Substitutions in a nanobody against the exodeoxyribonuclease 7 small subunit

A single methionine lies among the many charged and polar side chains of this largely helical site. The target was the small subunit of exodeoxyribonuclease 7 from Actinomycetes, and the binder was a 118-residue nanobody. All structures, and all verdicts on whether binding rose, fell or held, came from computation rather than measurement.

Target sequence: MTNAGTDDANADVREFGYERARDELVNVVKMLEQGGLDLDDSLQLWERGEALAQRCEEHLAGARERVEQALSLTDDEDEDDEYEDEDED

Starting nanobody: QVQLVETGGGLVQPGGSLKLSCAASGSTSSIYLMGWYRQAPGKQRELVATMLGGVPLTSEDSVKGRFTISRDNAKNTVYLQMNSLKPEDTAVYYCNANTYGDSSGQYWGQGTQVTVSS

Here is the predicted structure of the unmutated complex.
Amino acid sequence: MTNAGTDDANADVREFGYERARDELVNVVKMLEQGGLDLDDSLQLWERGEALAQRCEEHLAGARERVEQALSLTDDEDEDDEYEDEDED
Amino acid sequence: QVQLVETGGGLVQPGGSLKLSCAASGSTSSIYLMGWYRQAPGKQRELVATMLGGVPLTSEDSVKGRFTISRDNAKNTVYLQMNSLKPEDTAVYYCNANTYGDSSGQYWGQGTQVTVSS
């Protein structure tokens, strides 16, 4: 069951860029290692860490796909029939 | 850069109350975590309460129910309402903020002394 129709304290993470997600994740880990929160708040923080980690992974996967597509487009940029830039000299 | 200024510390009798304030200035739009730590003599600095975005996180059961963190609508000031104060709450209370992006880092105030003594 998704969290549709309820308050999701981590919904904002879906809008984060890579740098923000990484920076918040590093700090979430430090806070969890430090300890001192009660159980409910520790679980809340852990859940945010999971959301941040997933967001980081989404960005890394997107970057890898763009690199792969750029390599494919380099191979496919020979659209000779339409541009015919045969006189580049 | 972020600058943090604490106010509201002082001497109070056991059972009393204090309200601490921390105002942030500078590059405040990147603050995602802002709250309070304390350090008693001879002890390590420990988390008291913090706001993660709009979500309060409170340390140890010994302060839970007695201390309440809140923020104003401007999101640049956090408060710590301390009720039913005990001598073991005596410490320097530090404001802490964490930022992301170009100014990413951890920032501390100078601290405010809270002394609970009869």

Numbering runs sequentially along each chain and follows no antibody scheme. Each candidate was compared with the parent, meaning the best design up to that point. Substitutions are always in the binder.

Candidate 1 combined L57→K and S59→N in CDR2. L57 had packed against target D41, while S59 only grazed target G36 and L37. The pair appeared to impair predicted binding and was dropped. No reliable pose emerged. A lysine near an aspartate looks attractive, but losing the leucine's packing may have cost more, and the asparagine could equally have been responsible.

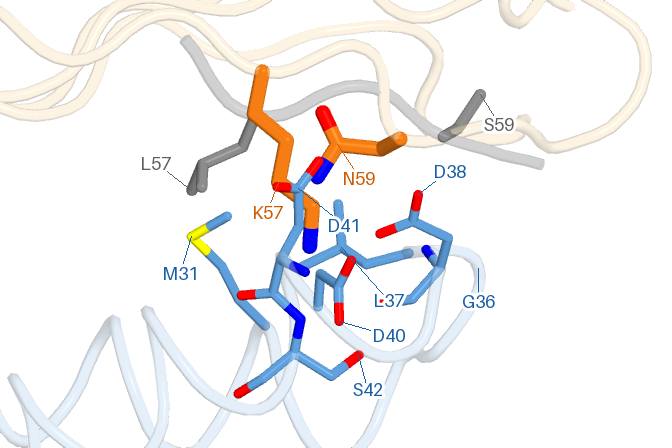
L57→K and S59→N overlaid on the parent's pose near target G36, L37, D38 and D41, with old side chains gray, new ones orange and target residues blue. Only one of the repeated predictions is pictured each time, with dashes for its possible hydrogen bonds; only those that persist from model to model count as bonds in the text.

Candidate 2 carried Y32→M in CDR1. The tyrosine had rested on target E24 and N27 and hydrogen bonded to N27. In this variant, predicted recognition of the target was intact, and with no gain the parent stayed. Methionine lost the hydrogen bond but packed against target D23, E24 and N27. Elsewhere, CDR2 gained some packing while CDR3 lost hydrogen bonds to target R20 and D23, so the changes may have offset each other.

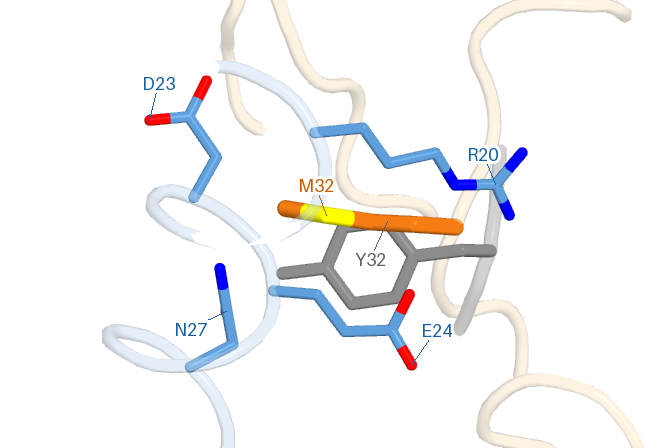
Y32→M beside target R20, D23, E24 and N27.

Candidate 3 paired Y32→P with G101→Q in CDR3. Y32 had contacted target E24 and N27, and the backbone of G101 had hydrogen bonded to target D23. The computed verdict was a large setback, and both were discarded. The complex could not be modelled with confidence. Proline restricts the backbone and replacing glycine removes flexibility, so either loop could have been distorted.

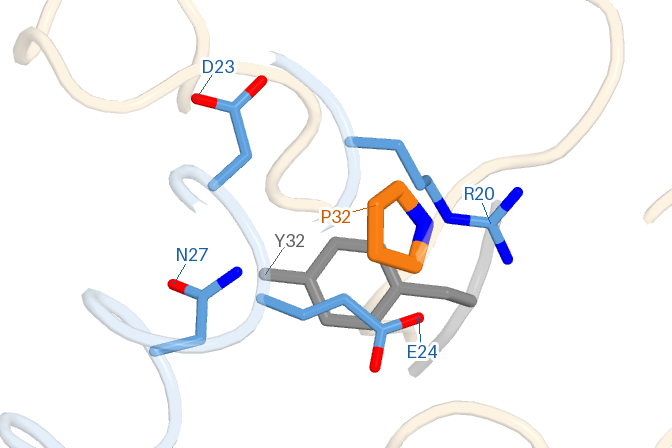
Y32→P beside target R20, D23, E24 and N27.

Candidate 4 tried Y32→S, again replacing the ring that lay on target E24 and N27. This appeared to leave predicted binding about the same, and the parent was retained. Serine still touched E24 and hydrogen bonded to N27, while binder N98 gained packing on N27. Together with the methionine result, this suggested that the aromatic ring was dispensable.

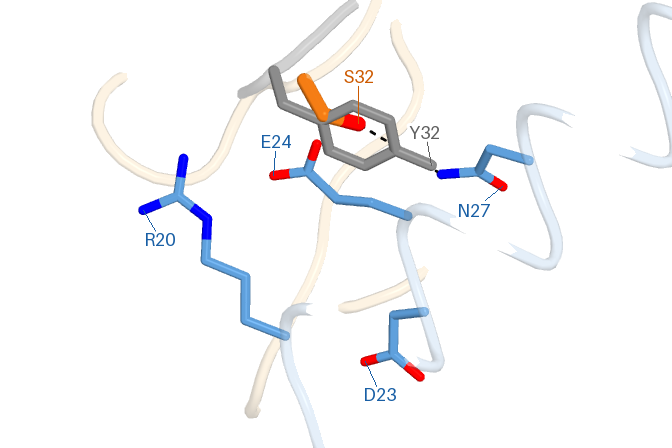
Y32→S with target R20, D23, E24 and N27.

Candidate 5 made G101→S alone, at the glycine whose backbone bonded to target D23. Modelled recognition was poorer, so the glycine stayed. No dependable pose was found. Since even a small side chain hurt, the loop may need a backbone shape that glycine adopts most easily.

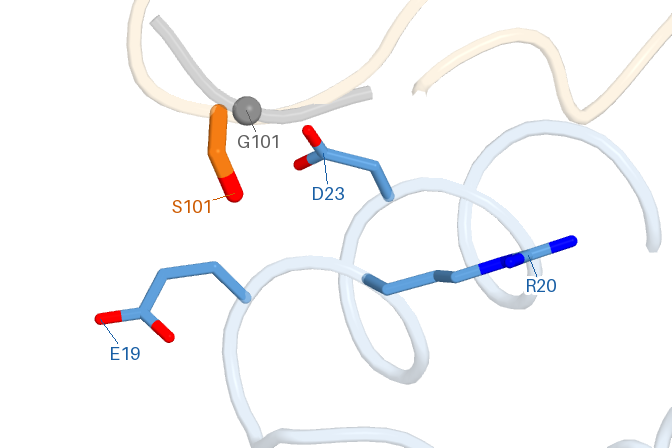
G101→S near target E19, R20 and D23.

Candidate 6 brought G54→N and P56→A into CDR2. G54 had made no steady target contact, and P56 only brushed target D41. The predicted result was an improvement, and this became the parent. N54 lightly touched A9 in a target loop, and A56 still only brushed D41. Binder L47 lost its packing on target L37, and binder Y100 its hydrogen bond to target R20. These contacts did not explain the gain, and neither substitution could be credited alone.

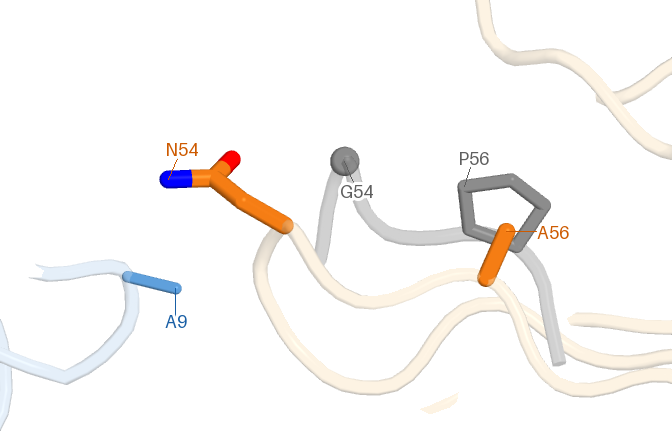
G54→N and P56→A, with target A9.

Candidate 7 introduced Y32→K. In this parent, the tyrosine had hydrogen bonded to the target's D23 backbone as well as contacting E24 and N27. The substitution appeared to impair predicted binding severely and was rejected. The model gave no trustworthy pose. Uncharged methionine and serine had been tolerated, so the positive charge was a plausible cause, despite the acidic neighbors. Target R20 was also close by.

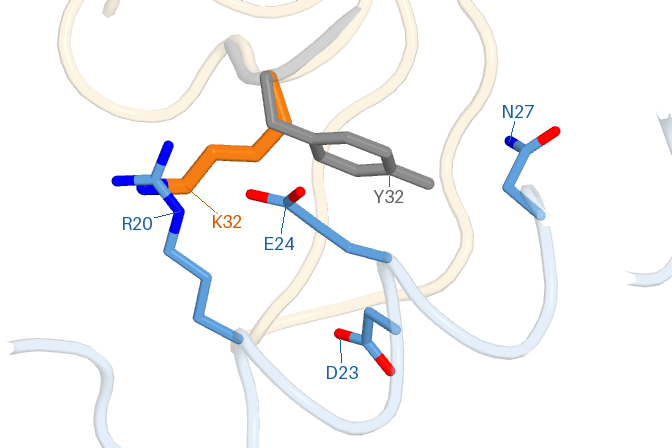
Y32→K overlaid on the parent's pose, with target R20, D23, E24 and N27.

Candidate 8 carried G101→Y, replacing the glycine bonded through its backbone to target D23. Recognition was predicted to be poorer, and the parent stood. Tyrosine kept that bond and packed on target E19, and binder Y100 regained its bond to target R20. However, binder N98 lost its hydrogen bond to target N27. As with serine, a side chain here may have strained CDR3, outweighing the added contacts.

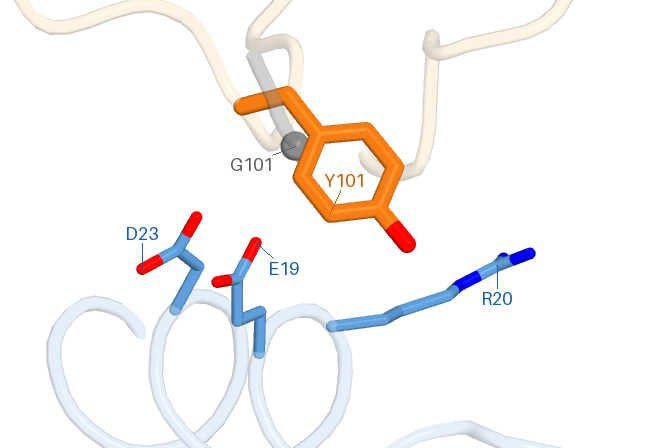
G101→Y next to target E19, R20 and D23.

Candidate 9 placed N98→P in CDR3, where the asparagine had hydrogen bonded to target N27. The calculation indicated a large setback, so it was not kept. No convincing pose remained. Proline has neither the side-chain amide nor a backbone NH, and it may have bent the base of the loop.

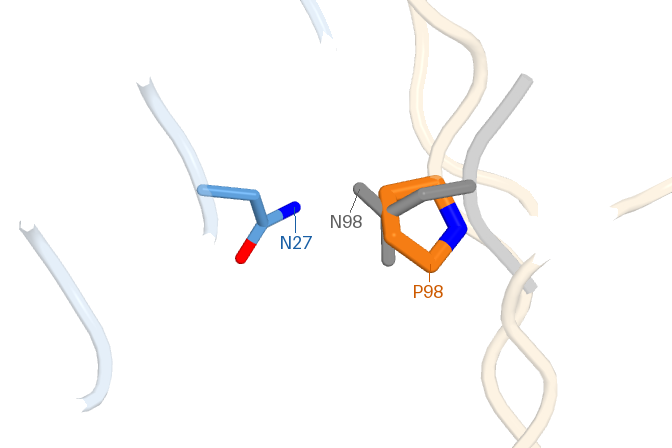
N98→P overlaid on the parent's pose, with target N27.

Candidate 10 combined G53→R and V55→L in CDR2. G53 had lightly touched target R48, and V55 had packed against target Q44. Together they appeared to weaken predicted binding greatly, and neither was kept. The binder could not be placed with confidence. An arginine beside R48 could have been repelled, or either larger side chain could have crowded the helix.

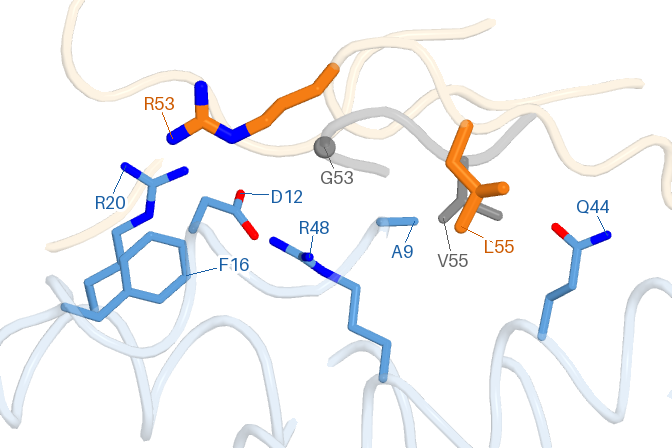
G53→R and V55→L overlaid on the parent's pose, with target residues including R20, Q44 and R48.

Candidate 11 joined Y32→K with Y100→K in CDR3. Y32 had contacted target D23, E24 and N27, and Y100 had lain against R20 and D23. Computed recognition was far poorer, and the parent remained. Again there was no reliable pose. Y32→K had been very damaging by itself, so this said little about position 100.

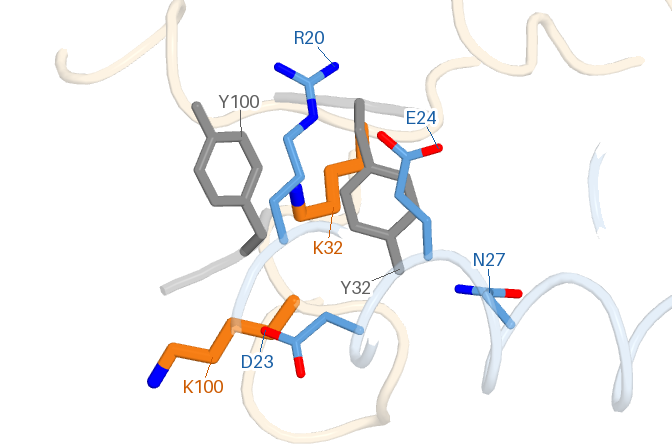
Y32→K and Y100→K overlaid on the parent's pose, with target R20, D23, E24 and N27.

Candidate 12 made S104→L in CDR3, where serine had only just reached target D23. The prediction amounted to a neutral change, which was not adopted. Leucine packed on D23, while binder Y32 lost its bond to that residue's backbone. A greasy side chain probably had little to gain against an aspartate.

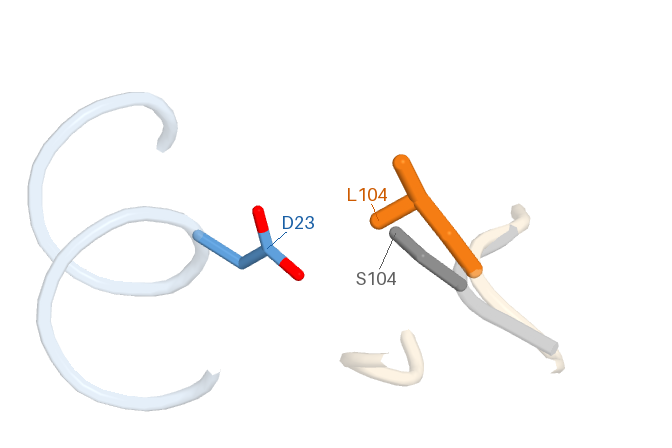
S104→L beside target D23.

Candidate 13 tried A56→V, at the CDR2 alanine that grazed target D41. It appeared to improve predicted binding and became the parent. Valine made no closer contact with D41, but neighboring binder L57 now packed against target M31, the site's methionine. The benefit may have been indirect, with the branched side chain steadying the loop so that two hydrophobic residues could meet.

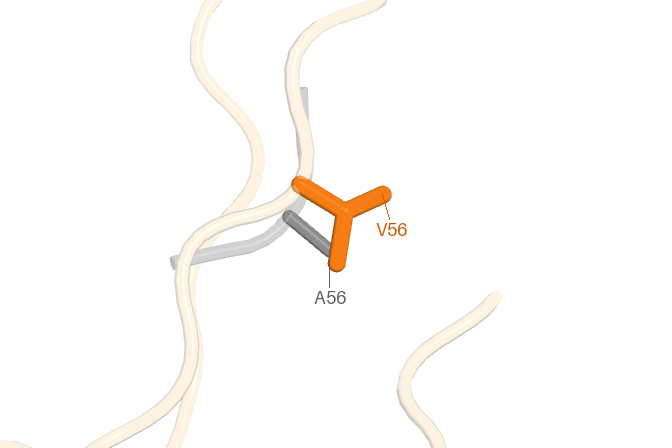
A56→V, with no target residue close enough to be drawn.

Candidate 14 carried Y100→D, removing the ring that lay against target R20 and D23. Modelled recognition was much poorer, and the tyrosine stayed. No credible pose was obtained. Aspartate might have paired with R20, but it likely gave up the broad packing surface and brought negative charge near target E19 and D23.

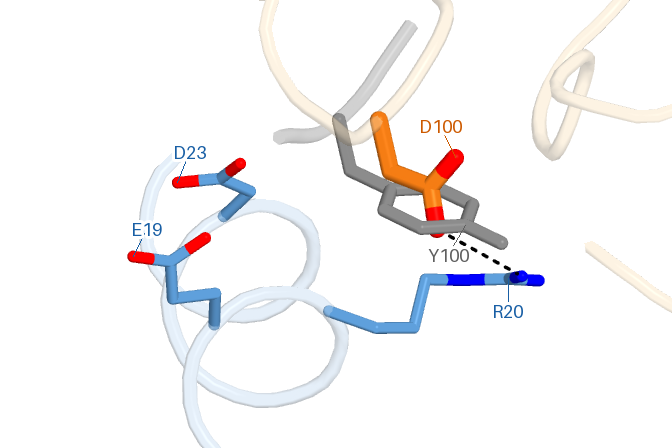
Y100→D near target E19, R20 and D23.

Candidate 15 paired L33→P in CDR1 with L52→F in CDR2. L33 had lightly touched target N27 and M31, and L52 had packed on target R48. In the prediction this was a large setback, and the pair was dropped. No pose was well supported. Proline could have disturbed the end of CDR1, though this candidate alone could not separate the two substitutions.

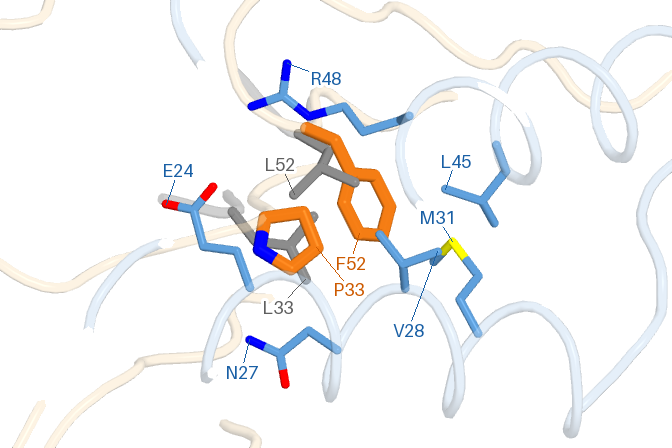
L33→P and L52→F with target E24, N27, V28, M31, L45 and R48.

Candidate 16 made L52→F alone, replacing the leucine that rested on target R48. This appeared to strengthen predicted binding, and it became the parent. Phenylalanine packed against target E24, N27, V28, M31, L45 and R48, spanning both helices. The larger ring seemingly filled a groove lined by V28, M31 and L45 that leucine had left mostly empty. This also pointed to L33→P as the problem in candidate 15.

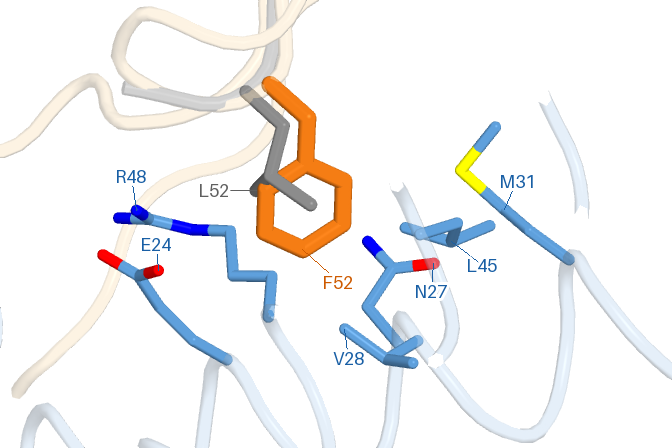
L52→F among target E24, N27, V28, M31, L45 and R48.

Candidate 17 combined N98→K and Y100→K. N98 had hydrogen bonded to target N27, and Y100 had packed on target R20 and D23. Predicted recognition was far poorer, so both were rejected. The binder adopted a different pose, in which K98 formed a salt bridge with target D41, and K100 bonded to Q34 and touched G36. These new contacts apparently could not replace the original arrangement.

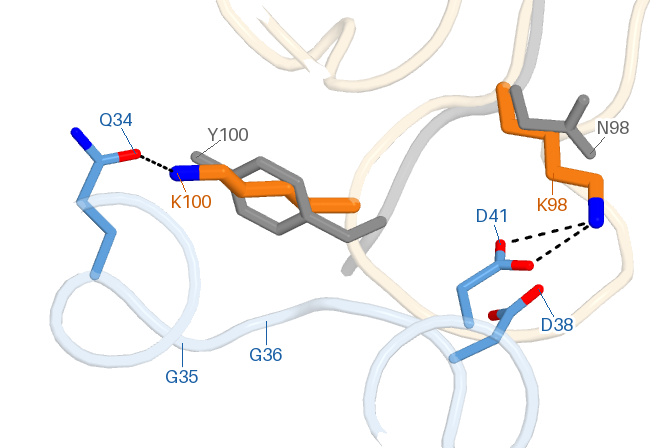
N98→K and Y100→K, with the old binder laid onto the new pose near target Q34, G36, D38 and D41.

Candidate 18 paired F52→Y with G101→I. F52 had filled the groove between the target's helices, and the G101 backbone had bonded to target D23. The computed outcome was a large setback, and the parent was kept. Y52 retained most of the packing and added hydrogen bonds to target E24. I101 made no steady contact, and binder Y100 lost its packing on D23. The earlier results at position 101 made isoleucine the likelier cause, but the tyrosine was never tested alone.

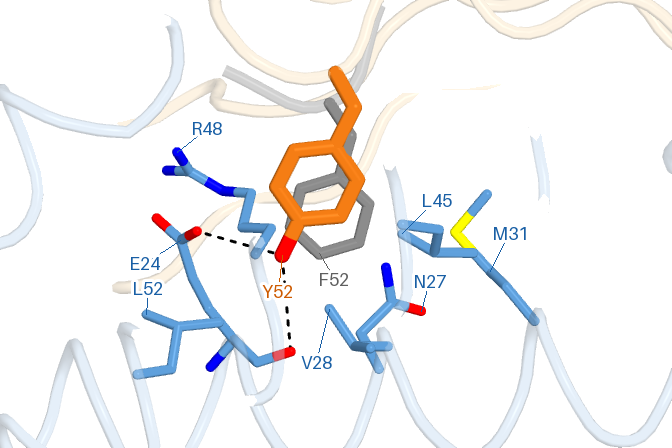
F52→Y with target residues including E24, V28, M31, L45 and R48.

Candidate 19 introduced S103→P, at a CDR3 position with no steady target contact. It appeared to have no real effect on predicted binding and was not carried forward. Proline likewise stayed clear of the target. Binder N98 lost its bond to target N27, and binder D102 no longer sat close to the like-charged target E19, changes that may have balanced out.

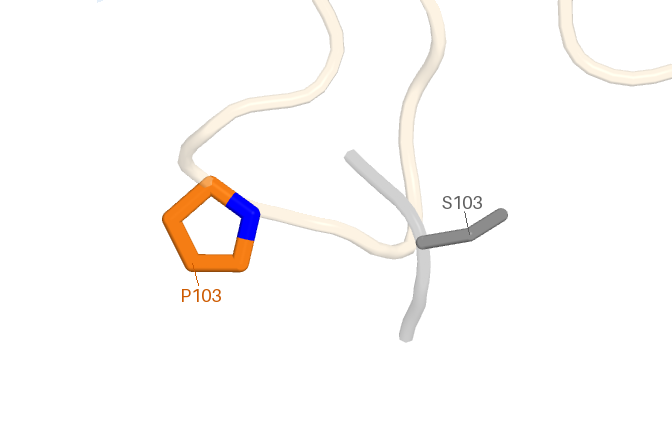
S103→P, with the old binder laid onto the new pose and no target residue close enough to be drawn.

The best design overall was candidate 16, which differed from the start by L52→F, G54→N and P56→V (by way of alanine), all in CDR2. It was predicted to bind far better than the starting nanobody, with moderate confidence in the modelled interface.

Final nanobody: QVQLVETGGGLVQPGGSLKLSCAASGSTSSIYLMGWYRQAPGKQRELVATMFGNVVLTSEDSVKGRFTISRDNAKNTVYLQMNSLKPEDTAVYYCNANTYGDSSGQYWGQGTQVTVSS

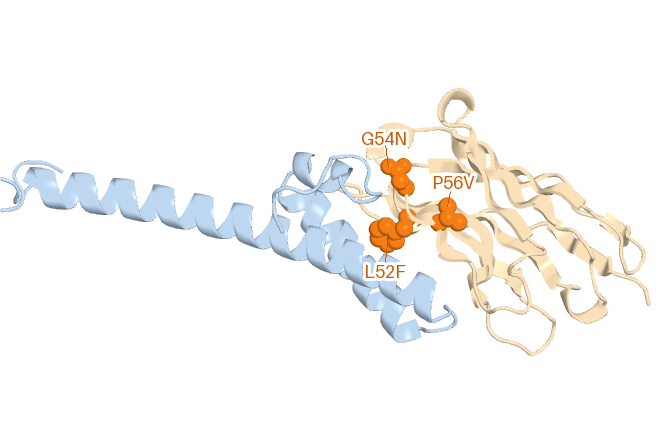
The final complex, with the target pale blue, the binder pale orange and the side chains that differ from the start as orange spheres.

For this target, the predictions favored an aromatic ring at binder position 52, specifically phenylalanine, in the groove formed by target V28, M31, L45 and R48. Around it, they favored asparagine at 54 (introduced only as part of a pair) and valine at 56, with binder V55 against target Q44 and R48 and binder L57 against D41 and L45. Along the other helix, they favored keeping binder Y100 on target R20 and D23, glycine at 101 for its backbone fit against D23, and N98 facing target N27. Position 32 accepted uncharged tyrosine, methionine or serine, and the substitutions tried at 103 and 104 made little difference. Further contacts, never varied, came from the backbones of binder T58 and E60 and from salt bridges between binder K64 and target D38 and D41.

The predictions argued against any side chain at 101, proline at 33 or 98, lysine at 32 and aspartate at 100. Although the target is acidic, every candidate that added a lysine or arginine was predicted to bind worse, often alongside a second substitution. Fitting the hydrophobic groove while preserving the shape of CDR3 was favored over adding charge.